Minibinder variants against a probable tail fiber assembly protein

The target was the probable tail fiber assembly protein of Acyrthosiphon pisum secondary endosymbiont phage 1.

Target sequence: MDCNRMVIMNSVNEETYYFGQRKLAWFAGSMKKDYIEAGSWDDKAKAVPYSVYREFALNPAPIGKTLGISEKGDPIWVDIPPKTKHQLITEAEDKKSGLMQGAREVISPLQDAIDLEMATQEETQKLTAWKRYRVLLNRLDTSNAPDIDWPKKPE

Starting minibinder: MSLEGYRGIHVMTFPLDLSSKEVIEEAREMGMEVLDVERFYENGIFILYITARDDGKEVLIIFIRNSYNAKLFAYLRIPER

Folding the sequences together gives this model.
Amino acid sequence: MDCNRMVIMNSVNEETYYFGQRKLAWFAGSMKKDYIEAGSWDDKAKAVPYSVYREFALNPAPIGKTLGISEKGDPIWVDIPPKTKHQLITEAEDKKSGLMQGAREVISPLQDAIDLEMATQEETQKLTAWKRYRVLLNRLDTSNAPDIDWPKKPE
Amino acid sequence: MSLEGYRGIHVMTFPLDLSSKEVIEEAREMGMEVLDVERFYENGIFILYITARDDGKEVLIIFIRNSYNAKLFAYLRIPER
Repeated sequence: MDCNRMVIMNSVNEETYYFGQRKLAWFAGSMKKDYIEAGSWDDKAKAVPYSVYREFALNPAPIGKTLGISEKGDPIWVDIPPKTKHQLITEAEDKKSGLMQGAREVISPLQDAIDLEMATQEETQKLTAWKRYRVLLNRLDTSNAPDIDWPKKPE
Repeated sequence: MSLEGYRGIHVMTFPLDLSSKEVIEEAREMGMEVLDVERFYENGIFILYITARDDGKEVLIIFIRNSYNAKLFAYLRIPER
């Protein structure tokens, strides 16, 4: 208990966090040398109190809001702008890739059961349904996002 | 996800047009050896998990996208000794 709590809590309590104004990014001060060596440090980054880091970096944004930057360089919540076509396509591509991964995870053990001649009738039917779903997912064209006919996930 | 032995080192907020594919490519371009990639999508939330090695250190990258924002969390594995 205390060791796990101390690892997590000590990192938080001993760490100075920075808000990078150019990339809307957050940096752990103890890793500054590593960020500089990697070329990722923001030379306009400013130290922030932990309460600011917790609210804007760790906590989810309020509904309808996203991270912005004030005229003084501080983090603020701003209204989410309308999505661009590129953002809609990107969102759809990520959704498709995630659903494909989920389908593979369901299919793989079912296929093993078939291969070992251990599958039940229910498992065989489930495998067929999920393979059909994966075929339809793979065929999706995300370039017309958000107008995409997402196949229904099998039960 | 267990964070035992990990230290949080980076949090980034991205425009919604940064794709999971670009996150993976950026890790490789930074010289990381990508060891594993897992994707998850449920109820409007997309999550990408990348396990990588950077200069001999194990790094876990978690990229999370919903309808409102995209965030990347990076964690460094603390070697035992």

Every structure and effect described here was predicted, and none came from a binding measurement.

1. The first mutant changed F to Y at position 40, in the binder's second strand, and was predicted to bind about as well as its parent, the starting design. Either ring only grazed target G98, so the added hydroxyl apparently had little to work with. The parent was kept.

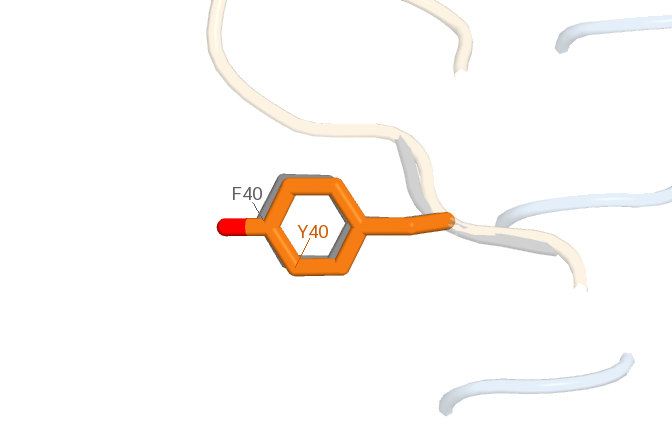
F to Y at position 40, with the old side chain gray and the new one orange; target residues, blue in close-ups, are too distant to appear here. Throughout, dashed lines are the polar contacts of just the one model drawn; a bond that most other predictions lack is treated as absent in the text.

2. Replacing F with G at position 73, in the fifth strand, was predicted to weaken binding. The ring had only brushed target A57 and L58, but without it the binder shifted, and its first strand lost backbone hydrogen bonds to target W26 and Y35. Glycine is a poor strand former, so the replacement may have undermined the binder's own sheet. F73 stayed.

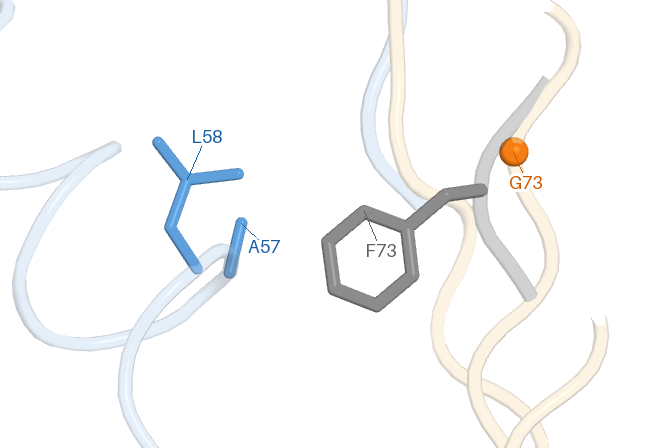
F to G at position 73, with target A57 and L58.

3. Three replacements came together: G to I at position 8, E to K at position 38 and D to K at position 55. This mutant slightly outperformed the parent in silico and took its place. In the first strand, I8 extended a light contact with target A28 to Y17, Y53 and L58. Binder K38, in the second strand, just reached target Q101, while loop residue K55 found no steady partner. Isoleucine suits both a strand and a hydrophobic neighborhood, but its contribution was not isolated.

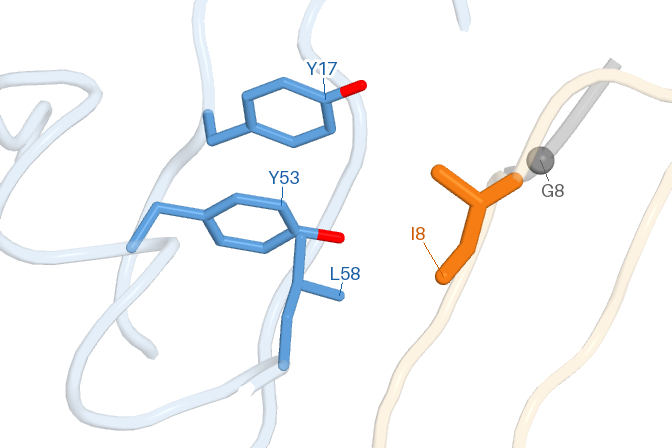
G to I at position 8, with target Y17, Y53 and L58.

4. With M to Y at position 32 and F to Y at position 40, the next mutant was expected to be a slightly stronger binder, and it became the parent. Loop residue Y32 lightly met target Y35, where methionine had made no steady contact, and Y40 still only grazed target G98. Elsewhere, binder E26 gained a salt bridge to target K23, and binder D54 came close to the like charge of target D34. Position 32 seemed the likelier contributor, since Y40 alone had made no difference in the starting design.

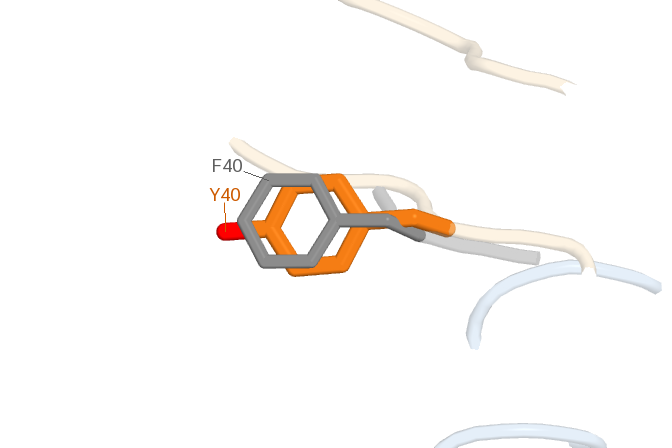
F to Y at position 40, with no target residue near enough to draw.

5. Combining H to E at position 10 with Y to N at position 68 gave a mutant that underperformed in silico. In the first strand, E10 lay against target F27 and Y35 but lacked the histidine's hydrogen bond to the target W26 backbone. Loop residue N68 stayed against target I80 and added hydrogen bonds to target A61, P62, K65 and T66. Those bonds did not make a better design, and neither replacement was kept.

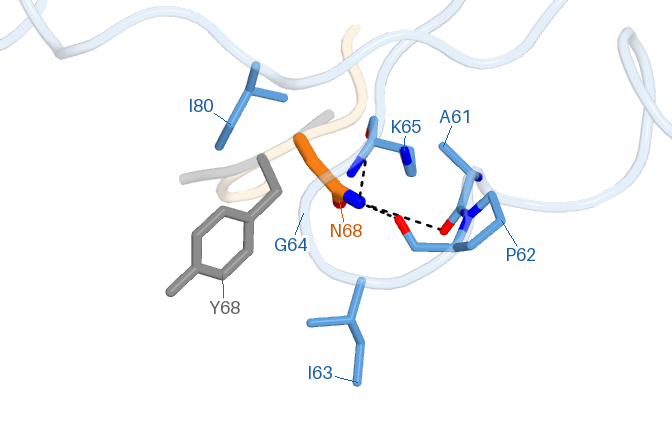
Y to N at position 68, with target A61 through K65 and I80.

6. M to F at position 12, in the first strand, was predicted to weaken binding greatly. Both side chains rested on target K23 and A25, but along the strand, binder I9 and H10 lost their hydrogen bonds to target A28 and W26. A rigid ring may have fitted less easily than flexible methionine, disturbing the pairing between binder and target strands. The parent stood.

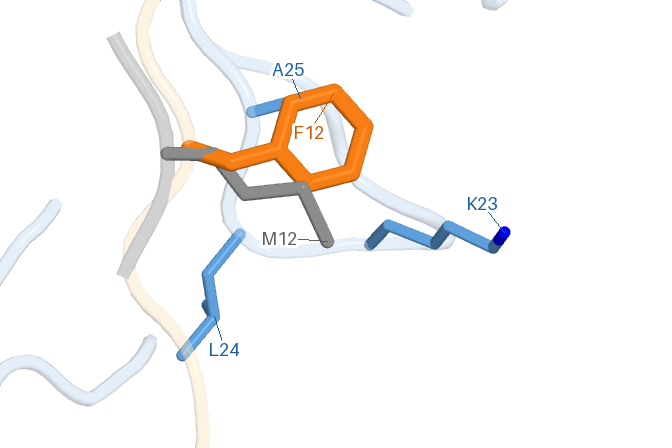
M to F at position 12, with target K23, L24 and A25.

7. On its own, Y to N at position 68 underperformed in silico and was dropped. Asparagine kept the contact with target I80 and hydrogen-bonded to the backbone of target P62, while the binder's first strand lost bonds to target A28 and W26. In this parent, a small polar group seemed a poor exchange for a ring beside isoleucine, though the local contacts did not explain the distant losses.

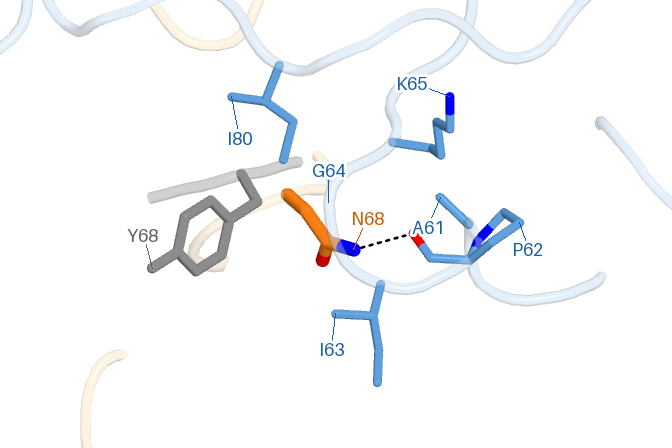
Y to N at position 68, with target I80 and the stretch from A61 to K65.

8. The mutant with Y to F at position 68 was expected to be a stronger binder and became the parent. Its ring still lay against target I80, and new contacts appeared between binder M30 and target F27 and between binder K55 and target D34. Removing the hydroxyl plausibly preserved the hydrophobic contact while avoiding the cost of partly burying a polar group.

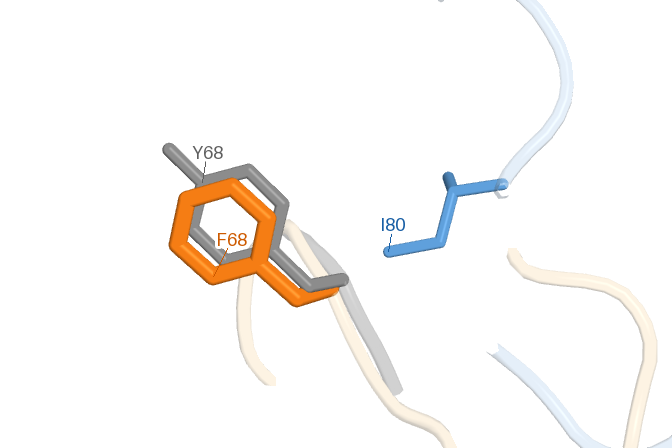
Y to F at position 68, with target I80.

9. Next door in that loop, S to E at position 67 was predicted to weaken binding sharply. Serine had hydrogen-bonded to target E91 and, through its backbone, to target Q87. Glutamate traded these for a salt bridge with target K83. A longer, negative side chain probably suited the neighborhood of E91 poorly, even with a lysine in reach. S67 was retained.

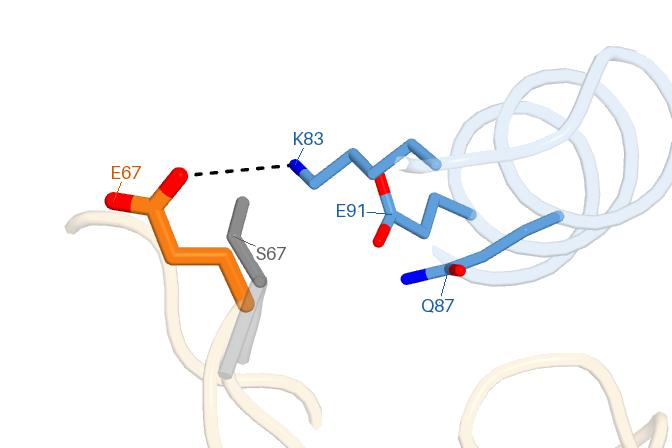
S to E at position 67, with target K83, Q87 and E91.

10. This mutant carried I to W at position 9, D to N at position 17 and K to V at position 71. It underperformed by a wide margin in silico and was set aside. The binder shifted, and W9 spread across target M31, D34, Y35 and A38 but lost the first strand's backbone pairing with target A28. Loop residue N17 gave up target H86 and T90, while V71, in the fifth strand, could not make lysine's hydrogen bond to the target A57 backbone. Any of these losses could have mattered.

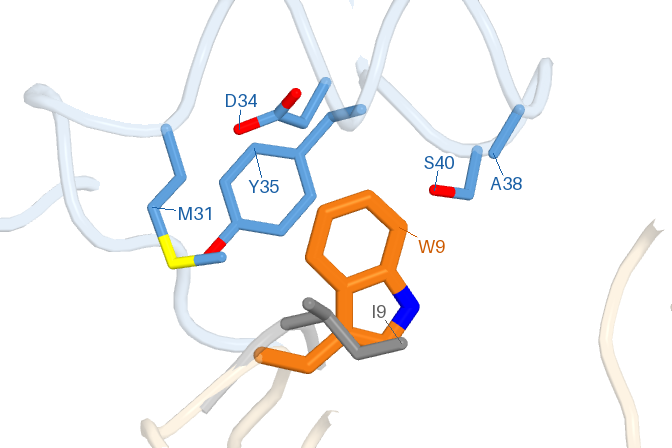
I to W at position 9, with the old binder laid onto the new pose, beside target M31, D34, Y35, A38 and S40.

11. Changing D to L at position 54, in the third strand, was predicted to strengthen binding, and this mutant became the parent. Aspartate had sat near the negative charge of target D34, whereas leucine nestled against target D34 and Y35. Exchanging repulsion for nonpolar contact apparently outweighed the loss of backbone hydrogen bonds from binder I8 and I9 and a salt bridge from binder K55.

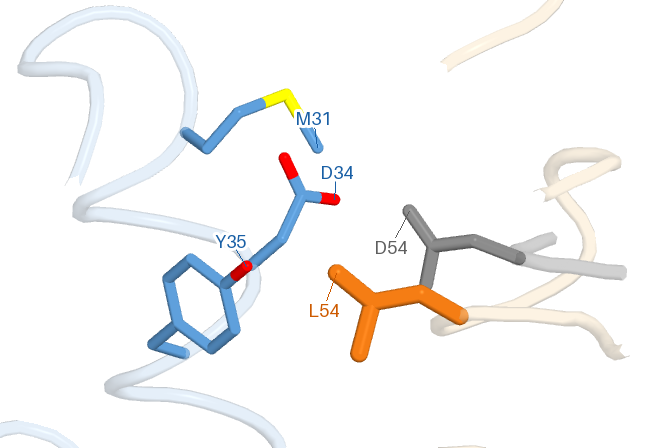
D to L at position 54, with target M31, D34 and Y35.

12. H to V at position 10, paired with R to H at position 39, was expected to give a much weaker binder. V10 contacted target Y35 instead of F27, and binder M30 also lost F27. In the second strand, H39 stayed against target S97 and added a hydrogen bond to it. Reduced contact with F27 may have been costly, but the two replacements were not separated. Neither went forward.

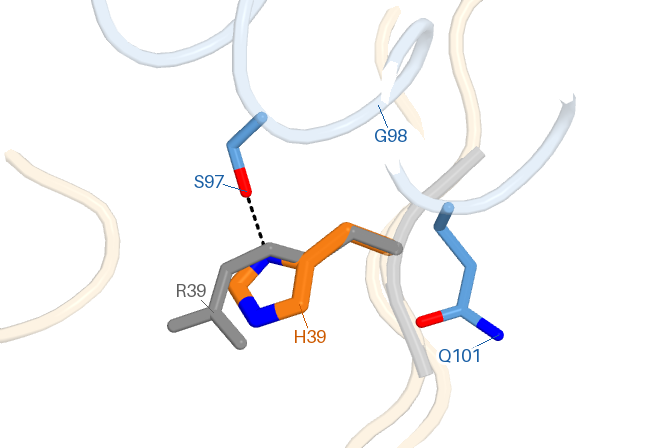
R to H at position 39, with target S97, G98 and Q101.

13. A mutant with R to L at position 39 and K to M at position 71 roughly matched the parent in silico. L39 extended the contact with target S97 to G98 and Q101, while M71 lost the hydrogen bond to target A57 and only skimmed it. The effects may have cancelled, or both may have been small. The parent was unchanged.

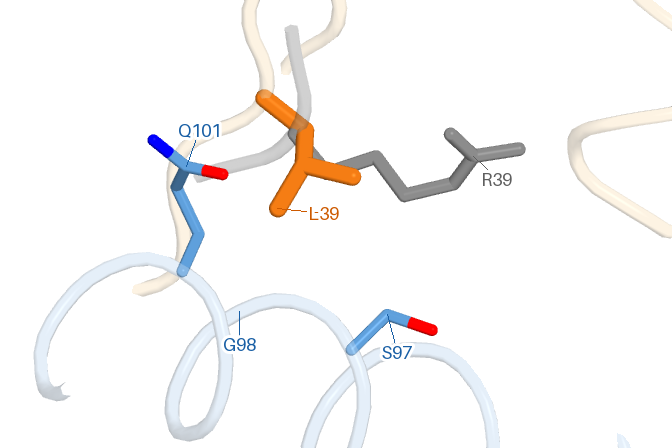
R to L at position 39, with target S97, G98 and Q101.

14. Tried alone, H to E at position 10 left predicted binding about the same and was not adopted. Glutamate leaned on target F27, as histidine had. This fitted the idea that N68 had caused the fifth mutant's decline, although in the present parent H10 no longer had a hydrogen bond to lose.

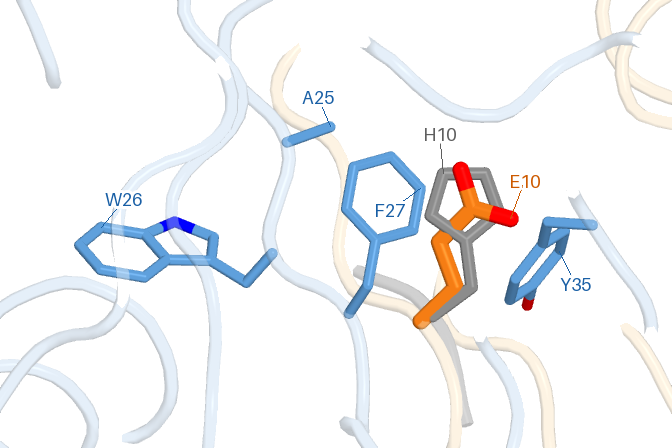
H to E at position 10, with target A25, W26, F27 and Y35.

15. H to G at position 10, L to F at position 54 and F to N at position 68 together came out about level with the parent in silico. G10 lost target F27 and N68 made only glancing contacts, whereas F54 reached beyond target D34 and Y35 to M31 and A38. The larger ring may have offset losses at the other positions, but it was never tried alone. The parent was kept.

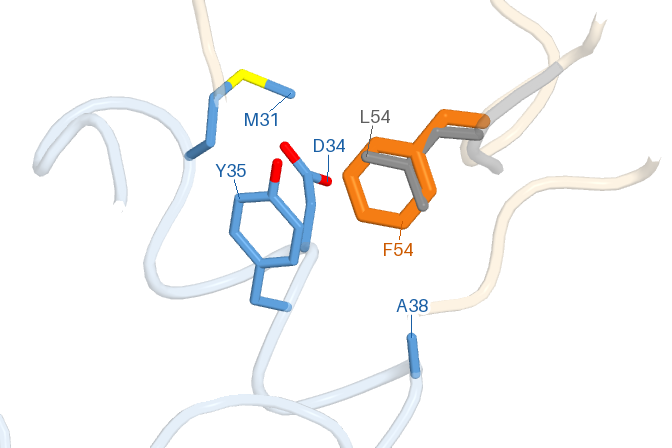
L to F at position 54, with target M31, D34, Y35 and A38.

The best design was the eleventh mutant, which carried I8, Y32, K38, Y40, L54, K55 and F68. It far outperformed the start in silico, and its interface was predicted with confidence.

Final sequence: MSLEGYRIIHVMTFPLDLSSKEVIEEAREMGYEVLDVKRYYENGIFILYITARLKGKEVLIIFIRNSFNAKLFAYLRIPER

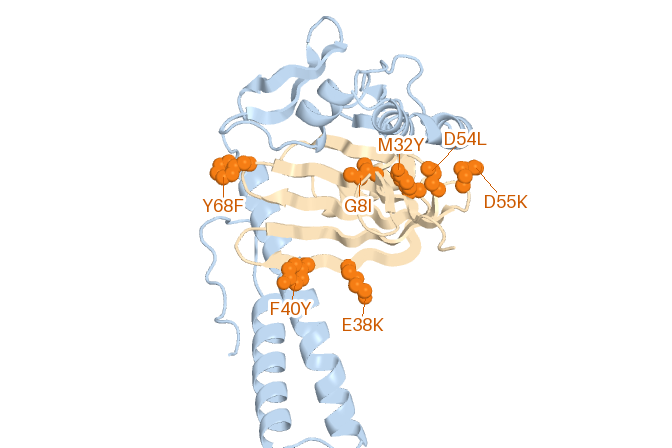
The final complex, with the target pale blue, the binder pale orange and side chains that differ from the start as orange spheres.

What did this target want from a binder? The predictions favored a first strand whose I9, V11 and T13 paired backbone to backbone with target A28, W26 and L24. Along it, they preferred flexible methionine at position 12 and accepted histidine or glutamate at position 10, against target F27. Around target D34 and Y35, they favored a nonpolar side chain at binder position 54, accompanied by M30, Y32 and a salt bridge from K57.

Elsewhere, the favored design had a small hydrogen-bonding residue at position 67 facing target E91, and phenylalanine at position 68 against target I80. Binder R7, E26 and R65 formed salt bridges with target E15, K23 and D94, respectively, though no replacement tested them.

The predictions argued against an acid at binder position 54 or 67, phenylalanine at 12, glycine at 73 and asparagine as a lone replacement at 68. A new hydrogen bond or salt bridge was no guarantee of improvement, and the clearest predicted gains came from removing a hydroxyl beside a hydrophobic residue and removing a charge that faced its like.